# Side-chain changes at a minibinder interface with an Xre-like protein

The target was an antitoxin Xre-like helix-turn-helix domain-containing protein from a Chitinophagaceae bacterium.

Target sequence: MAKKASIKKITQATDENASMVNEPLALYMPASLRKISLVADFSYKKFQKIAEKVPFTQKEWSHILNLSERTLQRYSKENASFSAIYIDRIIHIEQLINLGLQTFTTPIALYNWLKKDKLVFGNNLNFESLYTSAGIQETINQIGRILHNVYT

Starting binder: SAAKAMLLKLAKDGKVYINSLIDFYGPDSKKGKYYKKILKKIKKYKKEKNDKALFKALKIVAKLFEESEEDQKEWMEALENGDDDKAKKIRKN

Folding the sequences together gives this model.
Amino acid sequence: MAKKASIKKITQATDENASMVNEPLALYMPASLRKISLVADFSYKKFQKIAEKVPFTQKEWSHILNLSERTLQRYSKENASFSAIYIDRIIHIEQLINLGLQTFTTPIALYNWLKKDKLVFGNNLNFESLYTSAGIQETINQIGRILHNVYT
Amino acid sequence: SAAKAMLLKLAKDGKVYINSLIDFYGPDSKKGKYYKKILKKIKKYKKEKNDKALFKALKIVAKLFEESEEDQKEWMEALENGDDDKAKKIRKN
Repeated sequence: MAKKASIKKITQATDENASMVNEPLALYMPASLRKISLVADFSYKKFQKIAEKVPFTQKEWSHILNLSERTLQRYSKENASFSAIYIDRIIHIEQLINLGLQTFTTPIALYNWLKKDKLVFGNNLNFESLYTSAGIQETINQIGRILHNVYT
Repeated sequence: SAAKAMLLKLAKDGKVYINSLIDFYGPDSKKGKYYKKILKKIKKYKKEKNDKALFKALKIVAKLFEESEEDQKEWMEALENGDDDKAKKIRKN
């Protein structure tokens, strides 16, 4: 709070008295602008590097991300940046992919396993489970059980 | 000049973010049309080298970020719950 008042004074002093009480412009900016820079940096090319690890179809990706195929194609052509909610989903599915590739031999083996109907604690787990945050997390949990069951 | 470089970087990133919001709400929606105006102001003030006006416009973008994150979160939850009417309403906020 004290820095807020100092920042205002320093901004005015920069016009008249720059050498005395200068702080980096970043200290004057709301924290949300720094978060916006992180979001803006997440372009389609960054998503593409994740997507290339697995043989998911464009239609499957559109369902996972809740974006139309047309919008996803446009993002590809323009190297568009994703908004925060899509980035959260992309990072969540990336965690699943990375764990899955550690657990299964090949990307196609992971994909085939994801597509199979699996009974986990009485609930069906399959590829459509990836279309919700809860399903992504449960799939991560099941892959983790497989990976760590190596000991037993 | 480090402060100027940071301001210009934030302007570039702010424009990228505003475009993503226009995609989310639709370019012809109330919010989409408003965001287009903010985008034009950022471009204008950058070209005019009007740093004070540019900084003020970026503070508006920061406020829009806070508002839109809640909308996008609620939209995703509505879709996951199958509540298509609620999802449509949220995009019209």

All structures and outcomes described here were computed, and none was measured in a laboratory.

## Contacts along binder helices 1 and 3

The first mutation, Asp23→Tyr in helix 1, replaced a residue that formed a salt bridge with target Arg74 and a hydrogen bond with target Tyr75. The variant was predicted to associate far less readily than the parent sequence, meaning the best design so far. No reliable pose emerged, probably because a bulky neutral ring could not replace the carboxylate's charge pairing.

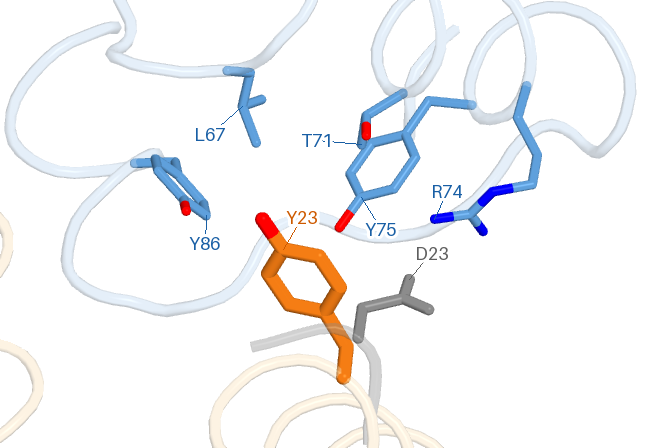
Asp23→Tyr overlaid on the parent pose near target Arg74 and Tyr75, with the old side chain gray, the new one orange and target residues blue. These views use one predicted model apiece and draw its polar contacts as dashes; a bond that most other predictions lack is treated as absent in the text.

Met76→Lys altered a helix 3 residue lying against target Asn66, Ile85 and Arg89. With this mutation, the complex was expected to be less stable. Its arrangement was uncertain, but a positive charge beside Arg89 and the nonpolar Ile85 was plausibly unfavorable.

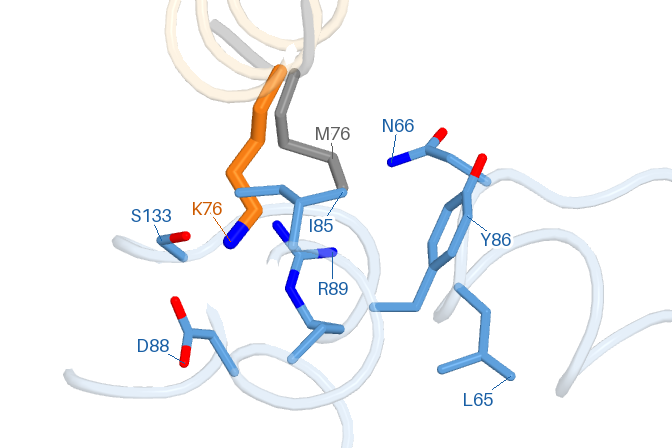
Met76→Lys overlaid on the parent pose near target Asn66, Ile85 and Arg89.

Leu10→Ile changed a helix 1 contact with target Met29 and Leu33. Once it was introduced, the design became a weaker binder in the prediction and could not be placed with confidence. Isoleucine branches closer to the backbone, which may have spoiled the fit.

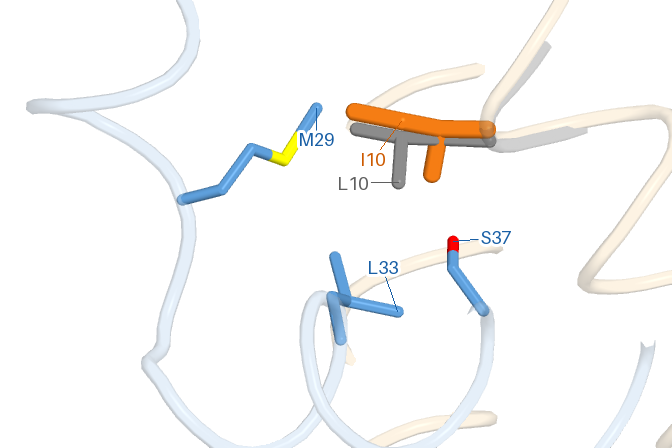
Leu10→Ile overlaid on the parent pose near target Met29, Leu33 and Ser37.

Ser20→Thr added a methyl group where helix 1 rested on target Ser83. Following this mutation, the modelled complex was less stable and lacked a dependable pose. The site may have had little room for a branched side chain.

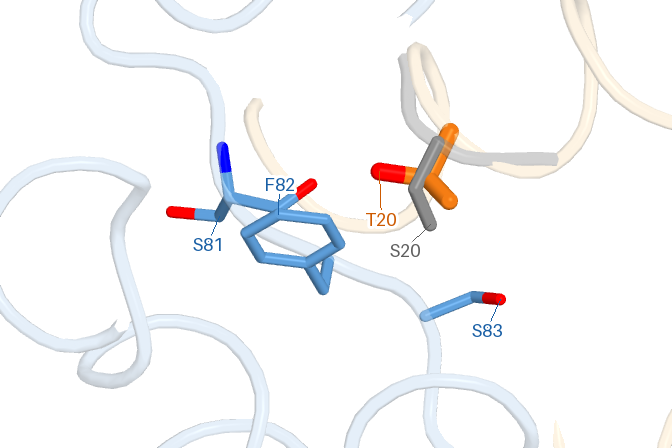
Ser20→Thr overlaid on the parent pose near target Ser81, Phe82 and Ser83.

Ala62→Leu enlarged a helix 3 residue that touched target Pro30 and Leu33 and hydrogen-bonded through its backbone to target Ser32. Modelled with the target, the variant was seemingly a weaker binder. No clear binding mode was found; leucine perhaps obstructed the close approach that the backbone bond required.

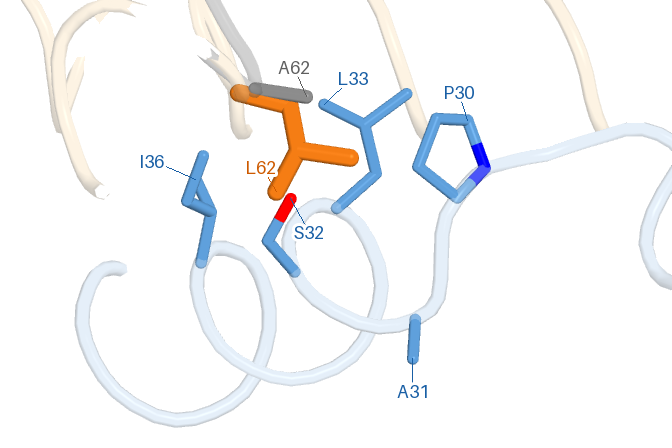
Ala62→Leu overlaid on the parent pose near target Pro30, Ser32 and Leu33.

## Around target Leu25, Leu33 and Asn66

Gly14→Phe placed a ring on helix 1, where glycine had only grazed target Ile36. The variant was predicted to associate more readily and became the parent sequence. Phe14 packed against target Leu33 and Ile36, probably filling a hydrophobic gap. The pose also shifted: binder Gln72 gained a hydrogen bond to the backbone of target Ala84, while binder Ala62 lost contact with Leu33.

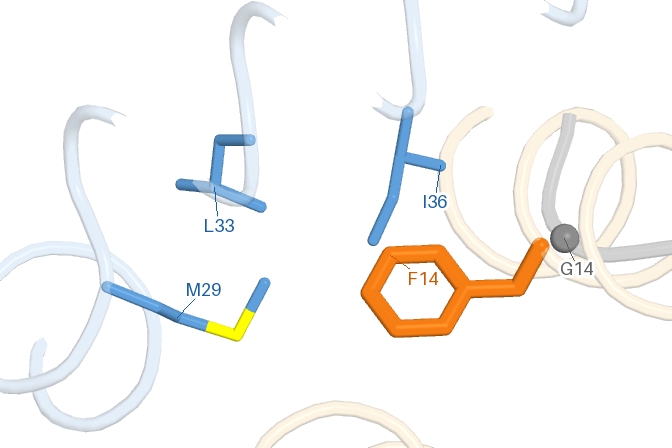
Gly14→Phe beside target Met29, Leu33 and Ile36.

Leu79→Tyr replaced a helix 3 residue resting on target Asn66. The resulting complex was expected to be more stable, and the mutation was carried forward. Tyrosine kept that contact and added a hydrogen bond to the backbone of target His63, a possible source of the gain.

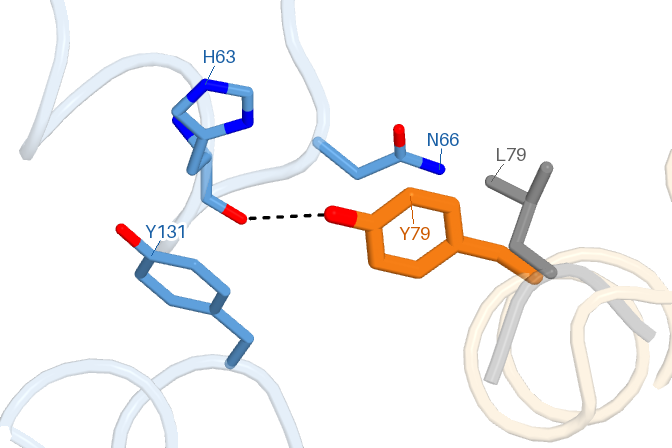
Leu79→Tyr beside target His63, Asn66 and Tyr131.

Lys59→Glu reversed the charge of a helix 3 residue lying against target Tyr28. Once it was introduced, predicted binding became far weaker, with no trustworthy pose. Lysine's long aliphatic stem and positive charge may both have suited the aromatic ring better than a carboxylate did.

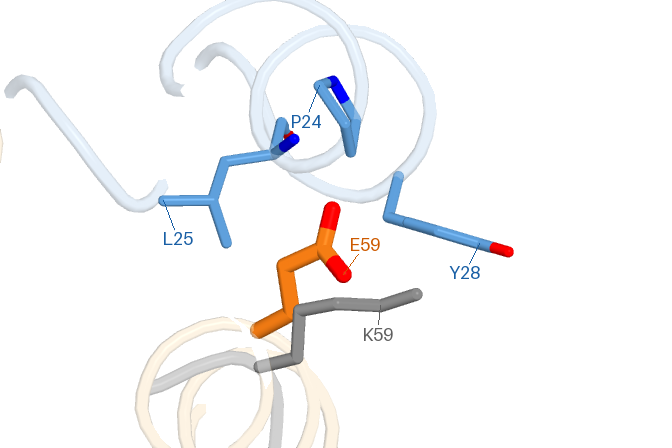
Lys59→Glu overlaid on the parent pose near target Pro24, Leu25 and Tyr28.

Phe24→Tyr/Phe55→Leu changed two rings together. Phe24 in helix 1 had brushed target Ser83 and Tyr86, while Phe55 in helix 3 had packed against target Val21, Pro24 and Leu25. Following these mutations, the modelled complex was much less stable. The binder adopted a different pose, with Tyr24 on target Ile85 and Leu55 on target Met20 and Leu25. Losing the larger side chain at 55 may have mattered, but the two effects could not be separated.

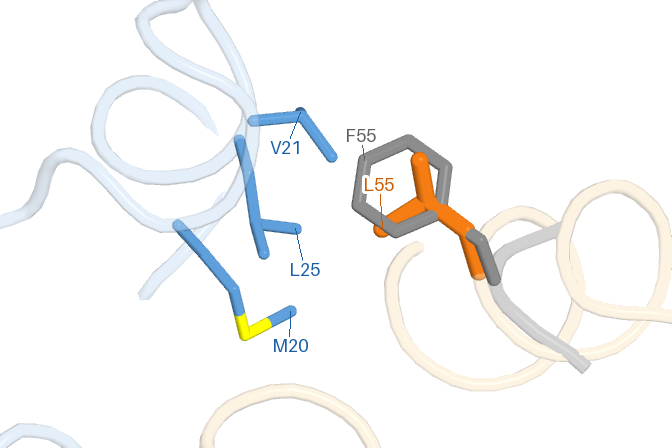
Phe55→Leu near target Met20, Val21 and Leu25, with the parent binder overlaid on the new pose.

Leu58→Trp/Tyr79→Thr altered two helix 3 positions. Leu58 had no persistent target contact, whereas Tyr79 touched target Asn66 and bonded to the target His63 backbone. In the model, this variant appeared a far weaker binder. Trp58 reached target Pro30 and Leu33, and Thr79 kept only Asn66. In the shifted pose, binder Asp13 gained contact with target Ser37 and binder Ala62 left target Met29. Either tryptophan's bulk or threonine's shorter reach could have been responsible.

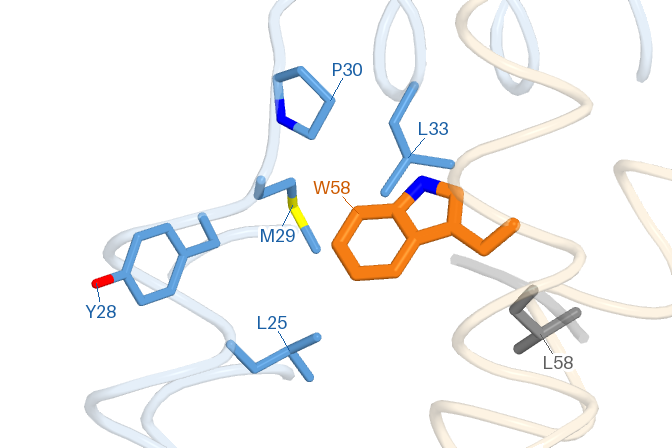
Leu58→Trp beside target Met29, Pro30 and Leu33.

Phe65→Ser removed a helix 3 ring that lay against target Ser32, Lys35 and Ile36. The variant was predicted to associate more readily and became the parent sequence. Ser65 hydrogen-bonded to Ser32, as did the backbone of binder Ala62. Binder Lys63 gained contact with target Met29, and binder Glu69 exchanged its salt bridge to Lys35 for simple packing. A small polar residue probably let the helix settle better against this partly polar surface.

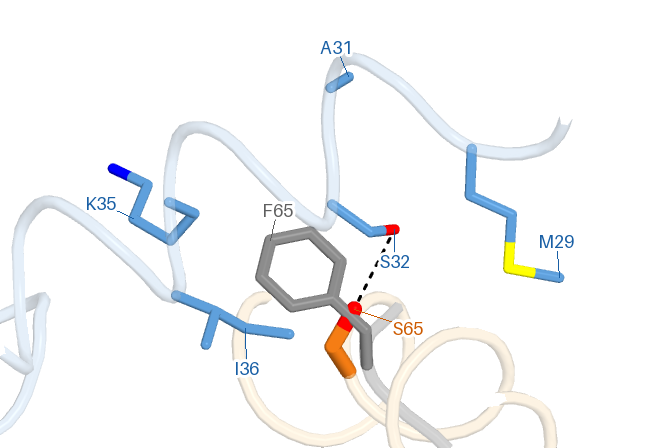
Phe65→Ser beside target Ser32, Lys35 and Ile36.

## The target's Arg89 region and Leu33 patch

Glu80→Ile replaced a helix 3 carboxylate that formed a salt bridge with target Arg89, touched target Thr132 and hydrogen-bonded to both the backbone and side chain of target Ser133. With this mutation, the complex was expected to be far less stable. No convincing pose remained, presumably because isoleucine could make none of those polar bonds.

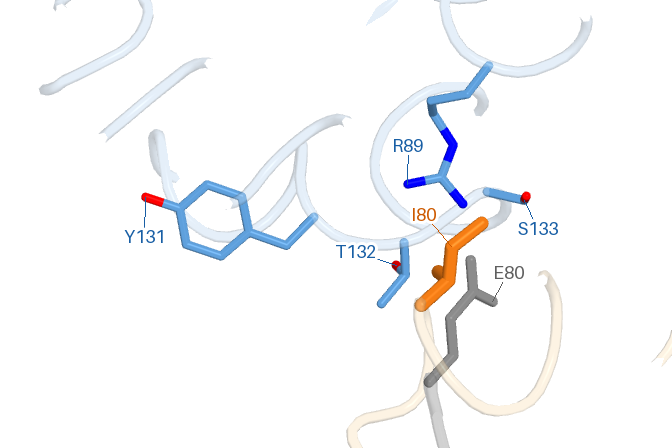
Glu80→Ile overlaid on the parent pose near target Arg89, Thr132 and Ser133.

Glu80→Leu put a differently branched side chain into the same network. Once it was introduced, the design became a far weaker binder in the prediction, again without a settled pose. The agreement pointed to loss of the carboxylate rather than to branching.

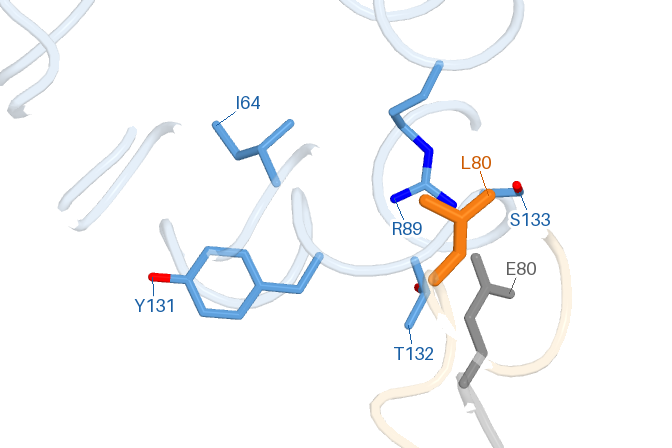
Glu80→Leu overlaid on the parent pose near target Arg89, Thr132 and Ser133.

Phe14→Tyr added a hydroxyl to the helix 1 ring, which by then contacted target Leu25, Leu33 and Ile36. Following this mutation, the modelled complex was much less stable and its geometry unresolved. These nonpolar neighbors probably left the hydroxyl with neither room nor a bonding partner.

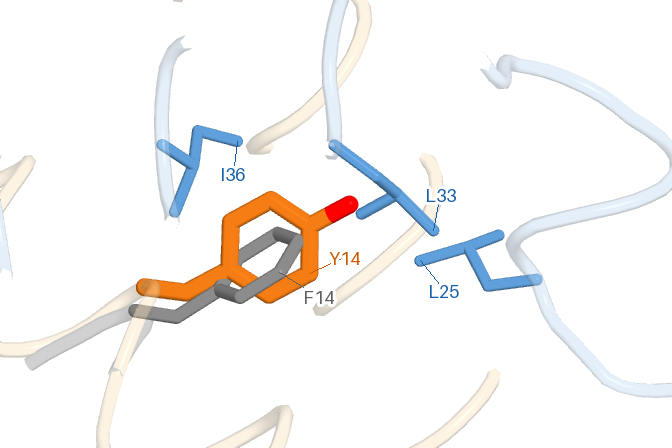
Phe14→Tyr overlaid on the parent pose near target Leu25, Leu33 and Ile36.

Tyr79→Met/Glu80→Asp changed adjacent helix 3 residues. Tyr79 now touched only target Asn66, and Glu80 still engaged target Arg89, Thr132 and Ser133. Modelled in complex, the variant was seemingly a stronger binder, and both mutations were kept. Each new residue preserved its predecessor's contacts. The pose shifted, bringing binder Met76 against Arg89 and ending the packing of binder Asp23 on target Tyr75, although their hydrogen bond remained. The contacts did not clearly explain the gain, and neither mutation could be credited alone.

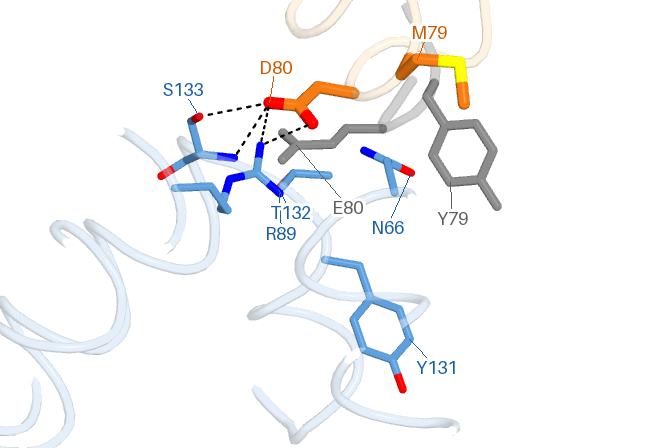
Tyr79→Met/Glu80→Asp beside target Asn66, Arg89, Thr132 and Ser133.

## What the target wants from a binder

The best design carried Gly14→Phe/Phe65→Ser/Leu79→Met/Glu80→Asp. It had a confidently modelled interface and was predicted to bind far better than the starting design.

Final binder: SAAKAMLLKLAKDFKVYINSLIDFYGPDSKKGKYYKKILKKIKKYKKEKNDKALFKALKIVAKLSEESEEDQKEWMEAMDNGDDDKAKKIRKN

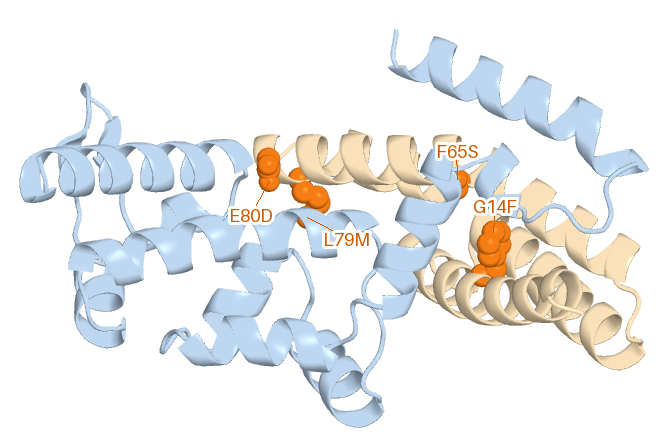
The final complex, with the target pale blue, the binder pale orange and side chains differing from the start as orange spheres.

The predictions favored two acidic anchors on the binder: Asp23 facing target Arg74 and Tyr75, and Asp or Glu at 80 facing target Arg89 and Ser133. They also favored nonpolar packing, with binder Phe14 and Leu10 on the target's patch of Leu25, Leu33 and Ile36, and binder Met76 on target Ile85. Small residues suited binder positions 20, 62 and 65, the last two hydrogen-bonding to target Ser32. Binder position 79 accommodated tyrosine or, alongside Asp80, methionine against target Asn66. Binder Tyr17, Phe55, Gln72 and Trp75 also contributed contacts, but were never varied individually.

The predictions disfavored replacing either acidic anchor with a bulky neutral residue, adding a hydroxyl to the ring at 14, introducing isoleucine at 10, enlarging 20 or 62, and placing a positive charge at 76 or a negative one at 59.